Substitutions in a nanobody against Nitrospirota acyl carrier protein

The target, acyl carrier protein from Nitrospirota: MTDRAITSKIIHALADYLKLDAASITESHHLRDDLGLDSVAVIELLFEIEERFKIQIPDQDLPGLSTVGSVAAYVQQRLAPTKPAPSHKPKKSAPTSKKKKKR

The starting nanobody (VHH): EVQLVESGGGVVQPGRSLRLSCAASGFMFAFYGMHWVRQAPGKGLEWIGNIRSNGITNYNPSLKSLVTISRDDSTNTLYLQMNSLRAEDTAIYYCARDKDWRGLGGEIAYWGKGTLVTVSS

Computed backbone of the complex, before any changes:
């Protein structure tokens, strides 16, 4: 699926939910400040995104989902394949060290 | 980091009313369901009720007529109004947050330090 197709789907979902023309919504629009979504409406949008795209949005990703474009970019990232392994695995060589701080 | 700080506890006479506050920080308060839970001396935890991000409340049926939960998303504050207090309402009162923004299963993951309410004649 192309990145523009994802953005278009999100814009049309927003337009349907808010009863707006899709042409009136741009990627730069802030969900709360420009489109007037309150917290309840944003939550409902996020549930719809999870259902449509079959992803789960963790709590730590919520602050970055403030604009139409940032939501679209997030969905694109979540649907993209993982990057392939490099042709060789770079070593974090533990140099001569033996013990290192455990995380 | 998630922080929940309860206030408004103290000694109160039976039959009086009391409002507790919970100041929240370190997370997007408006997106999460919030709970009040209490623990009387020598007893287990007793769920009082919750309030969802959309303002819908649910209460422990045994306490429903005595308590009201509200929230102010503009000040990141959760409230518990308690009326007609009795000696058995003496407890530590905790503010708590849902595990995640979805609120699935009503699972609680973050707790405040609690505020003591003593109902004494």
């Amino acid at each position: 699926m192309t990145d523009r197709a994802i953005t278009s789907k999100i814009i049309h979902a927003l337009a349907d939910y808010l009863k707006l023309d899709a042409a009136s919504i741009t990627e730069s629009h802030h969900l709360r400040d420009d489109l007037g979504l309150d917290s309840v409406a944003v939550i409902e949008l996020l549930f719809e995104i999870e259902e449509r795209f079959k992803i789960q949005i963790p709590d730590q990703d919520l602050p970055g989902l403030s604009t139409v474009g940032s939501v679209a970019a997030y969905v694109q990232q979540r649907l993209a394949p993982t990057k392939p392994a490099p042709s060789h695995k770079p070593k974090k060589s533990a140099p001569t060290s033996k013990k290192k701080k455990k995380r | 980091e998630v922080q929940l700080v309860e206030s408004g506890g103290g000694v109160v006479q039976p039959g009086r009313s009391l409002r507790l506050s919970c100041a929240a920080s370190g997370f997007m308060f408006a997106f999460y369901g919030m709970h009040w839970v209490r623990q009387a001396p020598g007893k287990g935890l007793e769920w009082i009720g919750n309030i969802r991000s959309n303002g819908i409340t649910n209460y422990n049926p045994s306490l429903k007529s005595l308590v009201t939960i509200s929230r102010d998303d503009s000040t990141n504050t959760l409230y518990l109004q308690m009326n007609s207090l009795r000696a058995e309402d003496t407890a530590i009162y905790y503010c708590a947050r849902d595990k995640d923004w979805r609120g699935l299963g009503g699972e609680i993951a973050y707790w405040g330090k609690g505020t003591l309410v003593t109902v004494s004649s």

The site combined a hydrophobic, helical surface of the target (V42, I43, L46, F47, L62, P63) with the acidic residues E50 and D59. The binder met it with M28, F31 and Y32 from CDR1 and R97, D100, W101 and R102 from CDR3. Numbering is sequential along each chain and follows no antibody scheme.

All structures and effects on binding were computed predictions, not measurements. Each mutant was compared with the parent sequence, meaning the best design up to that point.

For the binder carrying F31H, predicted association with the target was disfavored relative to the parent sequence. F31 had rested against target V42 and I43, and the mutant could not be placed with confidence. Histidine is also aromatic, but its greater polarity probably suited these aliphatic side chains less well.

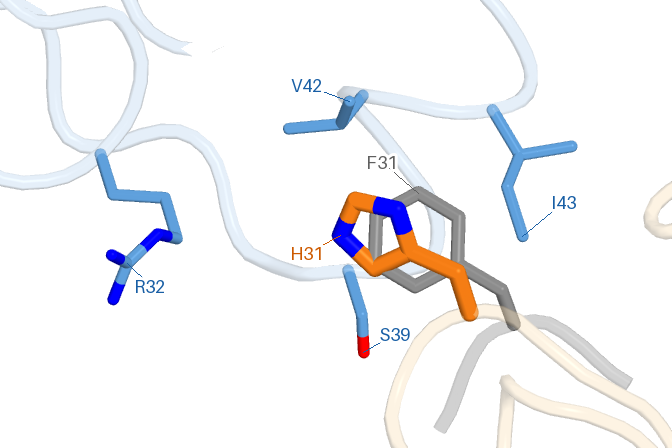
F31H, with the old side chain in gray, the new one in orange, and target R32, S39, V42 and I43 in blue. Throughout, dashed lines are the polar contacts of just the one model drawn; only those that persist from model to model count as bonds in the text.

The W101R form was predicted to grip the target less tightly. W101 had contacted target I43, L46, F47, E50, D59 and L62 and hydrogen-bonded to the backbone of I57. No reliable model of the complex emerged, but arginine presumably could not replace a broad ring on this largely hydrophobic patch, even with acids nearby.

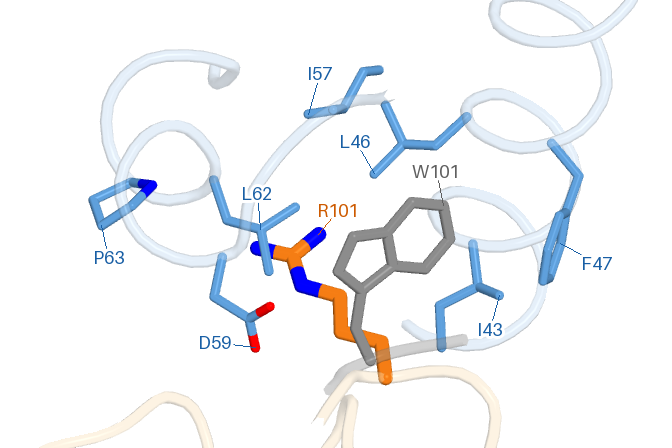
W101R laid onto the parent's pose, with target I43, L46, F47, D59 and L62.

A30K, in CDR1, appeared to impair predicted binding. A30 had only grazed target S39 and I43, and the mutant's position was uncertain. A long, charged side chain may have been hard to accommodate, though such light contacts did not establish a cause.

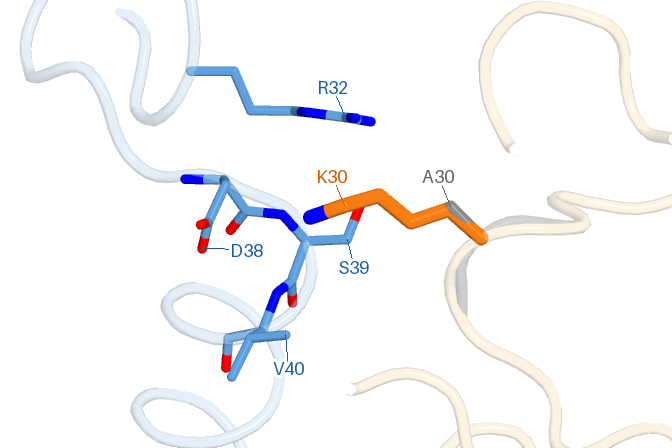
A30K laid onto the parent's pose, with target R32, D38, S39 and V40.

With F31A, computed association was weaker than for the parent sequence, and no dependable binding mode was found. Alanine removed the ring that had covered target V42 and I43. Taken with the histidine result, this suggested that the position needed both bulk and hydrophobicity.

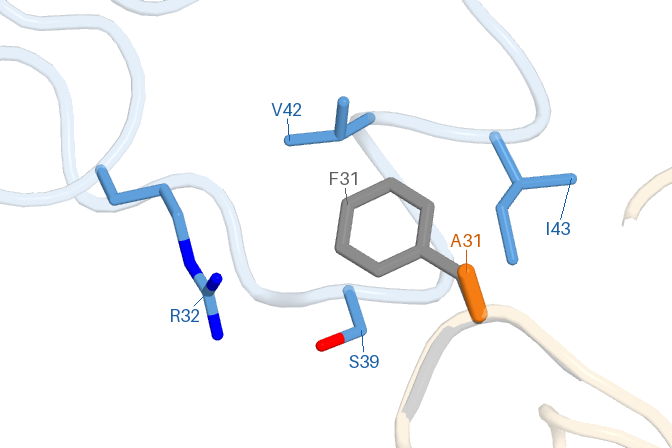
F31A laid onto the parent's pose, with target R32, S39, V42 and I43.

The S53V form, altered in CDR2, was predicted to hold the target more tightly. Serine had only brushed target V40 and I43, whereas valine packed against I43. Trading a hydroxyl for a branched nonpolar group probably extended the hydrophobic interface. This mutant became the parent sequence.

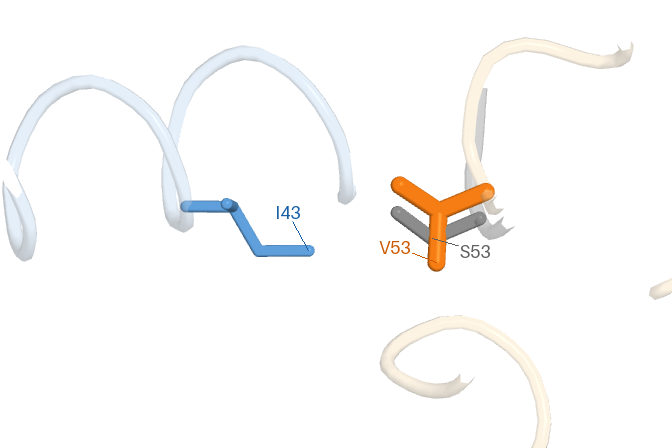
S53V beside target I43.

R102T appeared to impair modelled binding severely. R102 had lain against target F47, formed a salt bridge with E50 and hydrogen-bonded to the backbone of I57. The mutant had no trustworthy placement, but short, neutral threonine would lack the charge and probably the reach for those interactions.

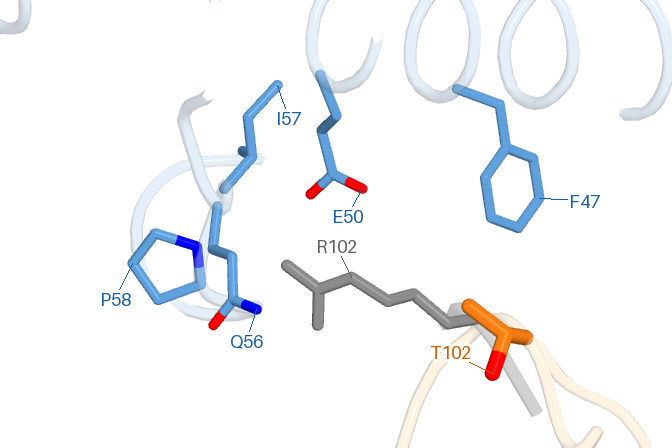
R102T laid onto the parent's pose, with target F47, E50 and I57.

For the binder carrying D100R, predicted association was strongly disfavored. In the parent, D100 made only marginal contact with target D59. Reversing a charge next to an acid might look attractive, yet the mutant gave no convincing complex. The contacts did not explain this; perhaps aspartate helped shape CDR3, which already carried several basic residues.

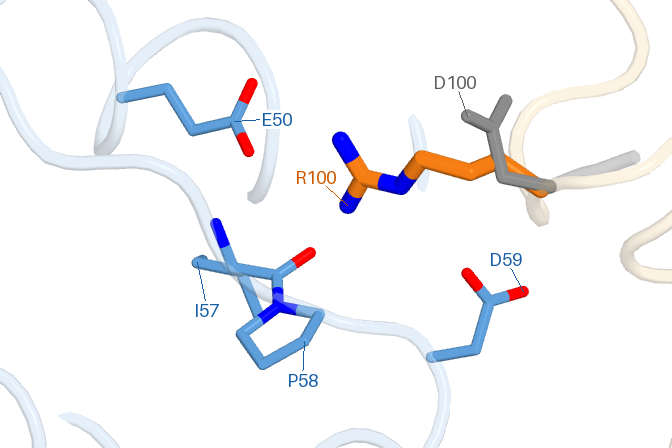
D100R laid onto the parent's pose, with target E50, I57, P58 and D59.

The N54G form was predicted to grip the target far more tightly. This CDR2 position only skimmed target V40 both before and after, but the binder shifted, and its neighboring V53 now packed against target S39 and V40. The benefit therefore seemed indirect: glycine takes little room and permits unusual backbone angles, either of which could have let the loop settle. The parent sequence became S53V+N54G.

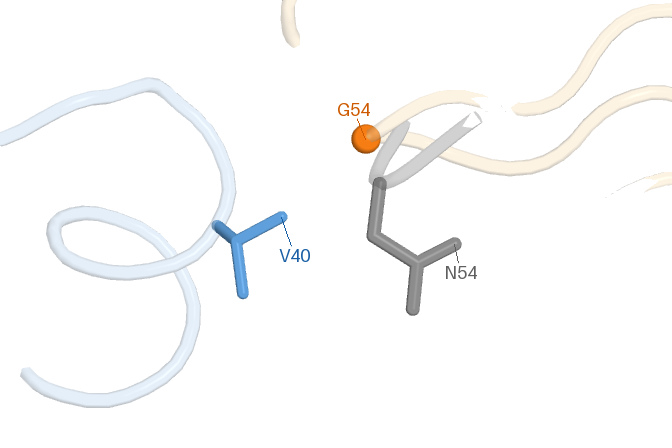
N54G near target V40, with the old binder laid onto the new pose.

W101R, tried on this new parent, appeared to impair predicted binding greatly. Tryptophan had kept its contacts across the patch around target I43, L46 and F47, and the arginine mutant again could not be positioned reliably. The altered CDR2 evidently did not compensate for losing the ring.

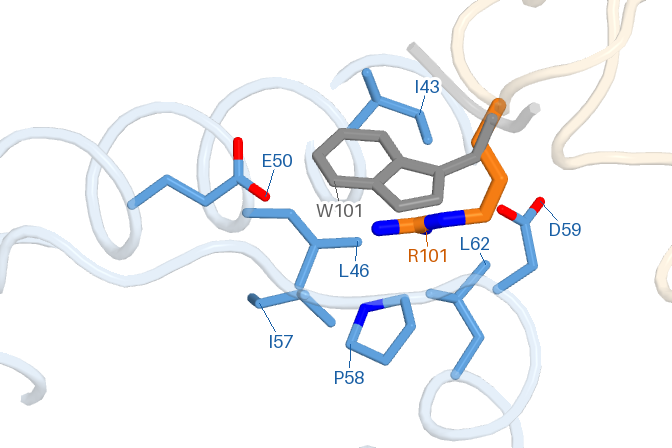
W101R laid onto the parent's pose, with target I43, L46, E50, I57, D59 and L62.

With Y32A, computed association was much less favorable than for the parent sequence. Y32 had both leaned on target D59 and hydrogen-bonded to it. The mutant's binding mode was unresolved, but a methyl group would be unlikely to replace either interaction.

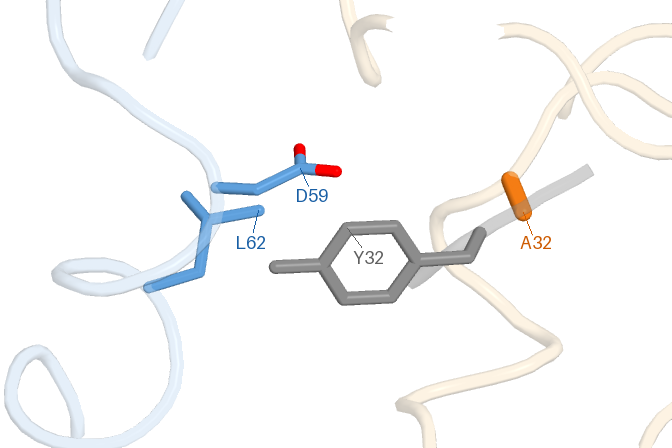
Y32A with target D59 and L62.

The M28F form was predicted to hold the target far less tightly. Methionine had nestled against target L62 and P63, while phenylalanine kept no consistent contact. The binder moved, and its R97 gained a salt bridge with target D59, which did not offset the loss. A flexible chain probably fitted this spot better than a rigid ring.

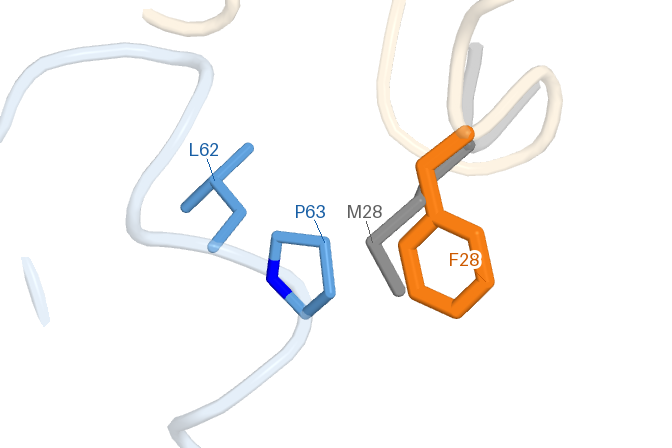
M28F with target L62 and P63.

R97Y appeared to weaken modelled binding sharply and left the binder's placement uncertain. R97 had formed a salt bridge with target D59 in the starting design but touched it only lightly in this parent. Its positive charge may still have complemented that acid, or it may have supported the base of CDR3.

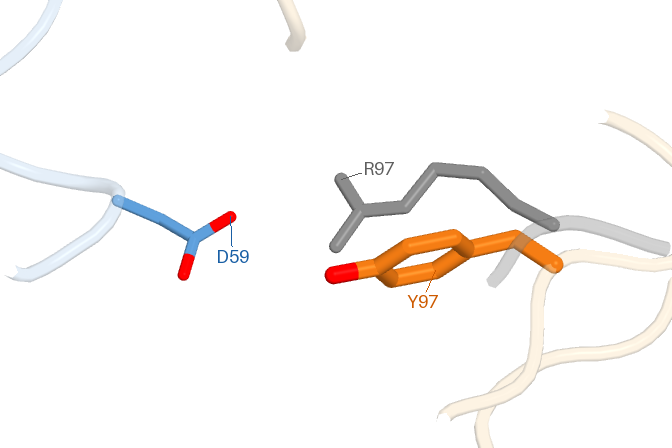
R97Y laid onto the parent's pose, with target D59.

For the binder carrying G106R, in CDR3, predicted association was heavily disfavored. Neither residue had a lasting contact with the target, so direct interactions did not explain the result. The binder did shift, possibly because the loop depended on glycine's small size or flexibility.

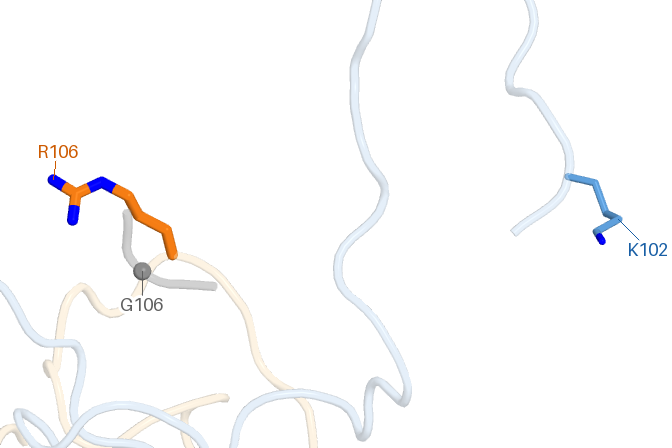
G106R with target K102.

The V53Q form was expected to grip the target less tightly. Valine had sat against target S39 and V40, whereas glutamine met I43 in a shifted complex. Since valine had also outperformed serine, a compact nonpolar side chain seemed the best match among those tried.

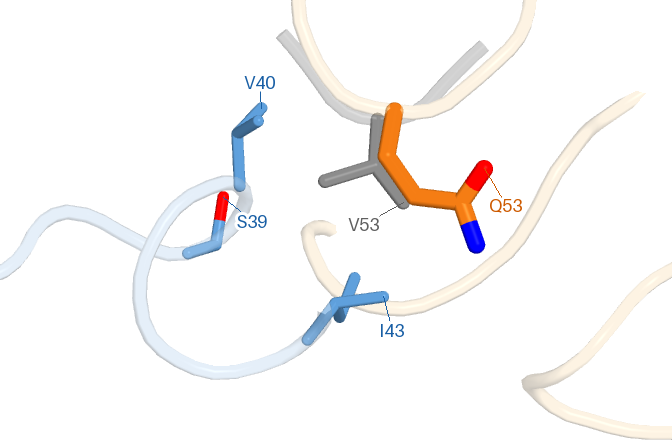
V53Q with target S39, V40 and I43.

K99D, in CDR3, appeared to impair predicted binding badly. K99 had only slight contact with target D59, and the mutant yielded no reliable arrangement. Replacing a positive charge with a negative one, next to binder D100, could have repelled that target acid or disturbed the loop.

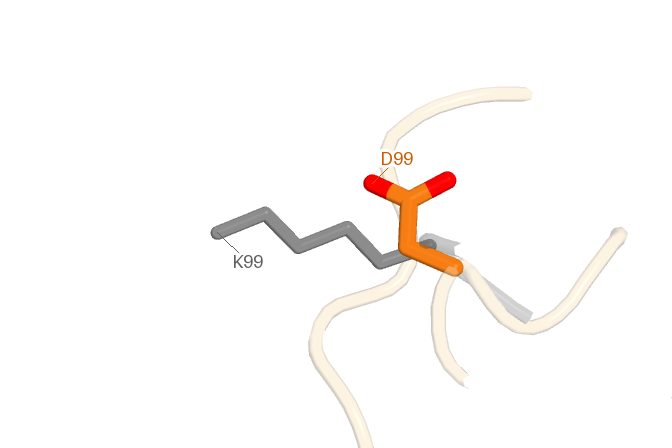
K99D laid onto the parent's pose, with no target residue close enough to be drawn.

With Y32N, computed association was strongly disfavored relative to the parent sequence, and the complex was poorly defined. Asparagine can form hydrogen bonds, but it was probably too short to reproduce tyrosine's bond and packing with target D59. As with alanine, the result pointed to a need for the long aromatic side chain with its hydroxyl.

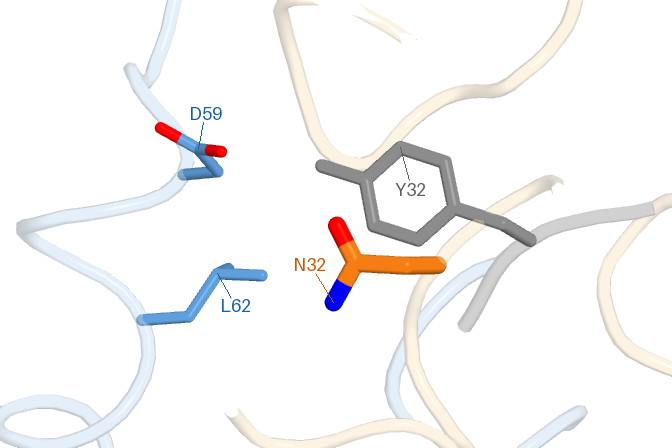
Y32N with target D59 and L62.

The best design overall was S53V+N54G, predicted to bind far better than the start, with moderate confidence in its modelled interface: EVQLVESGGGVVQPGRSLRLSCAASGFMFAFYGMHWVRQAPGKGLEWIGNIRVGGITNYNPSLKSLVTISRDDSTNTLYLQMNSLRAEDTAIYYCARDKDWRGLGGEIAYWGKGTLVTVSS

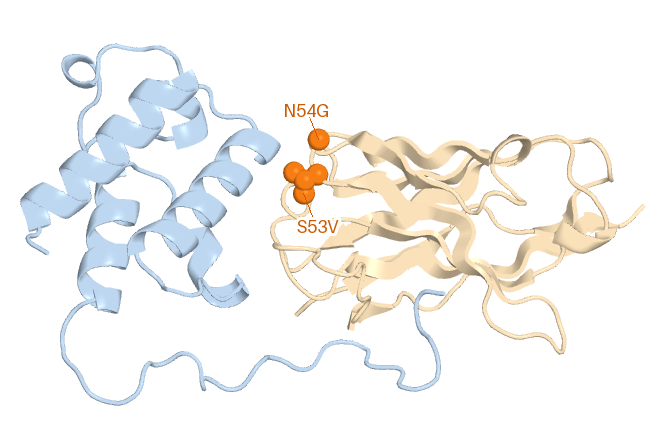
The whole final complex, with the target in pale blue, the binder in pale orange and the substitutions S53V+N54G as orange spheres.

For this target, the predictions favored a binder that covered the hydrophobic helical surface while giving its acids polar partners. In CDR3, that meant the large ring of W101 across target I43, L46, F47 and L62, and the long, positive R102 reaching target E50. In CDR1, it meant flexible M28 on target L62 and P63, hydrophobic F31 on target S39, V42 and I43, and Y32 hydrogen-bonded to target D59. In CDR2, it meant compact, nonpolar V53 against target S39 and V40, with glycine beside it at 54. The binder's framework W111 also contacted target K100, but was never varied.

The predictions argued against shrinking the binder's contacting aromatics or swapping them for more polar residues, and against phenylalanine at 28, lysine at 30, polar residues at 53 and threonine at 102. They also favored keeping binder R97, K99, D100 and G106, where the substitutions tried were very costly despite little or no direct contact with the target.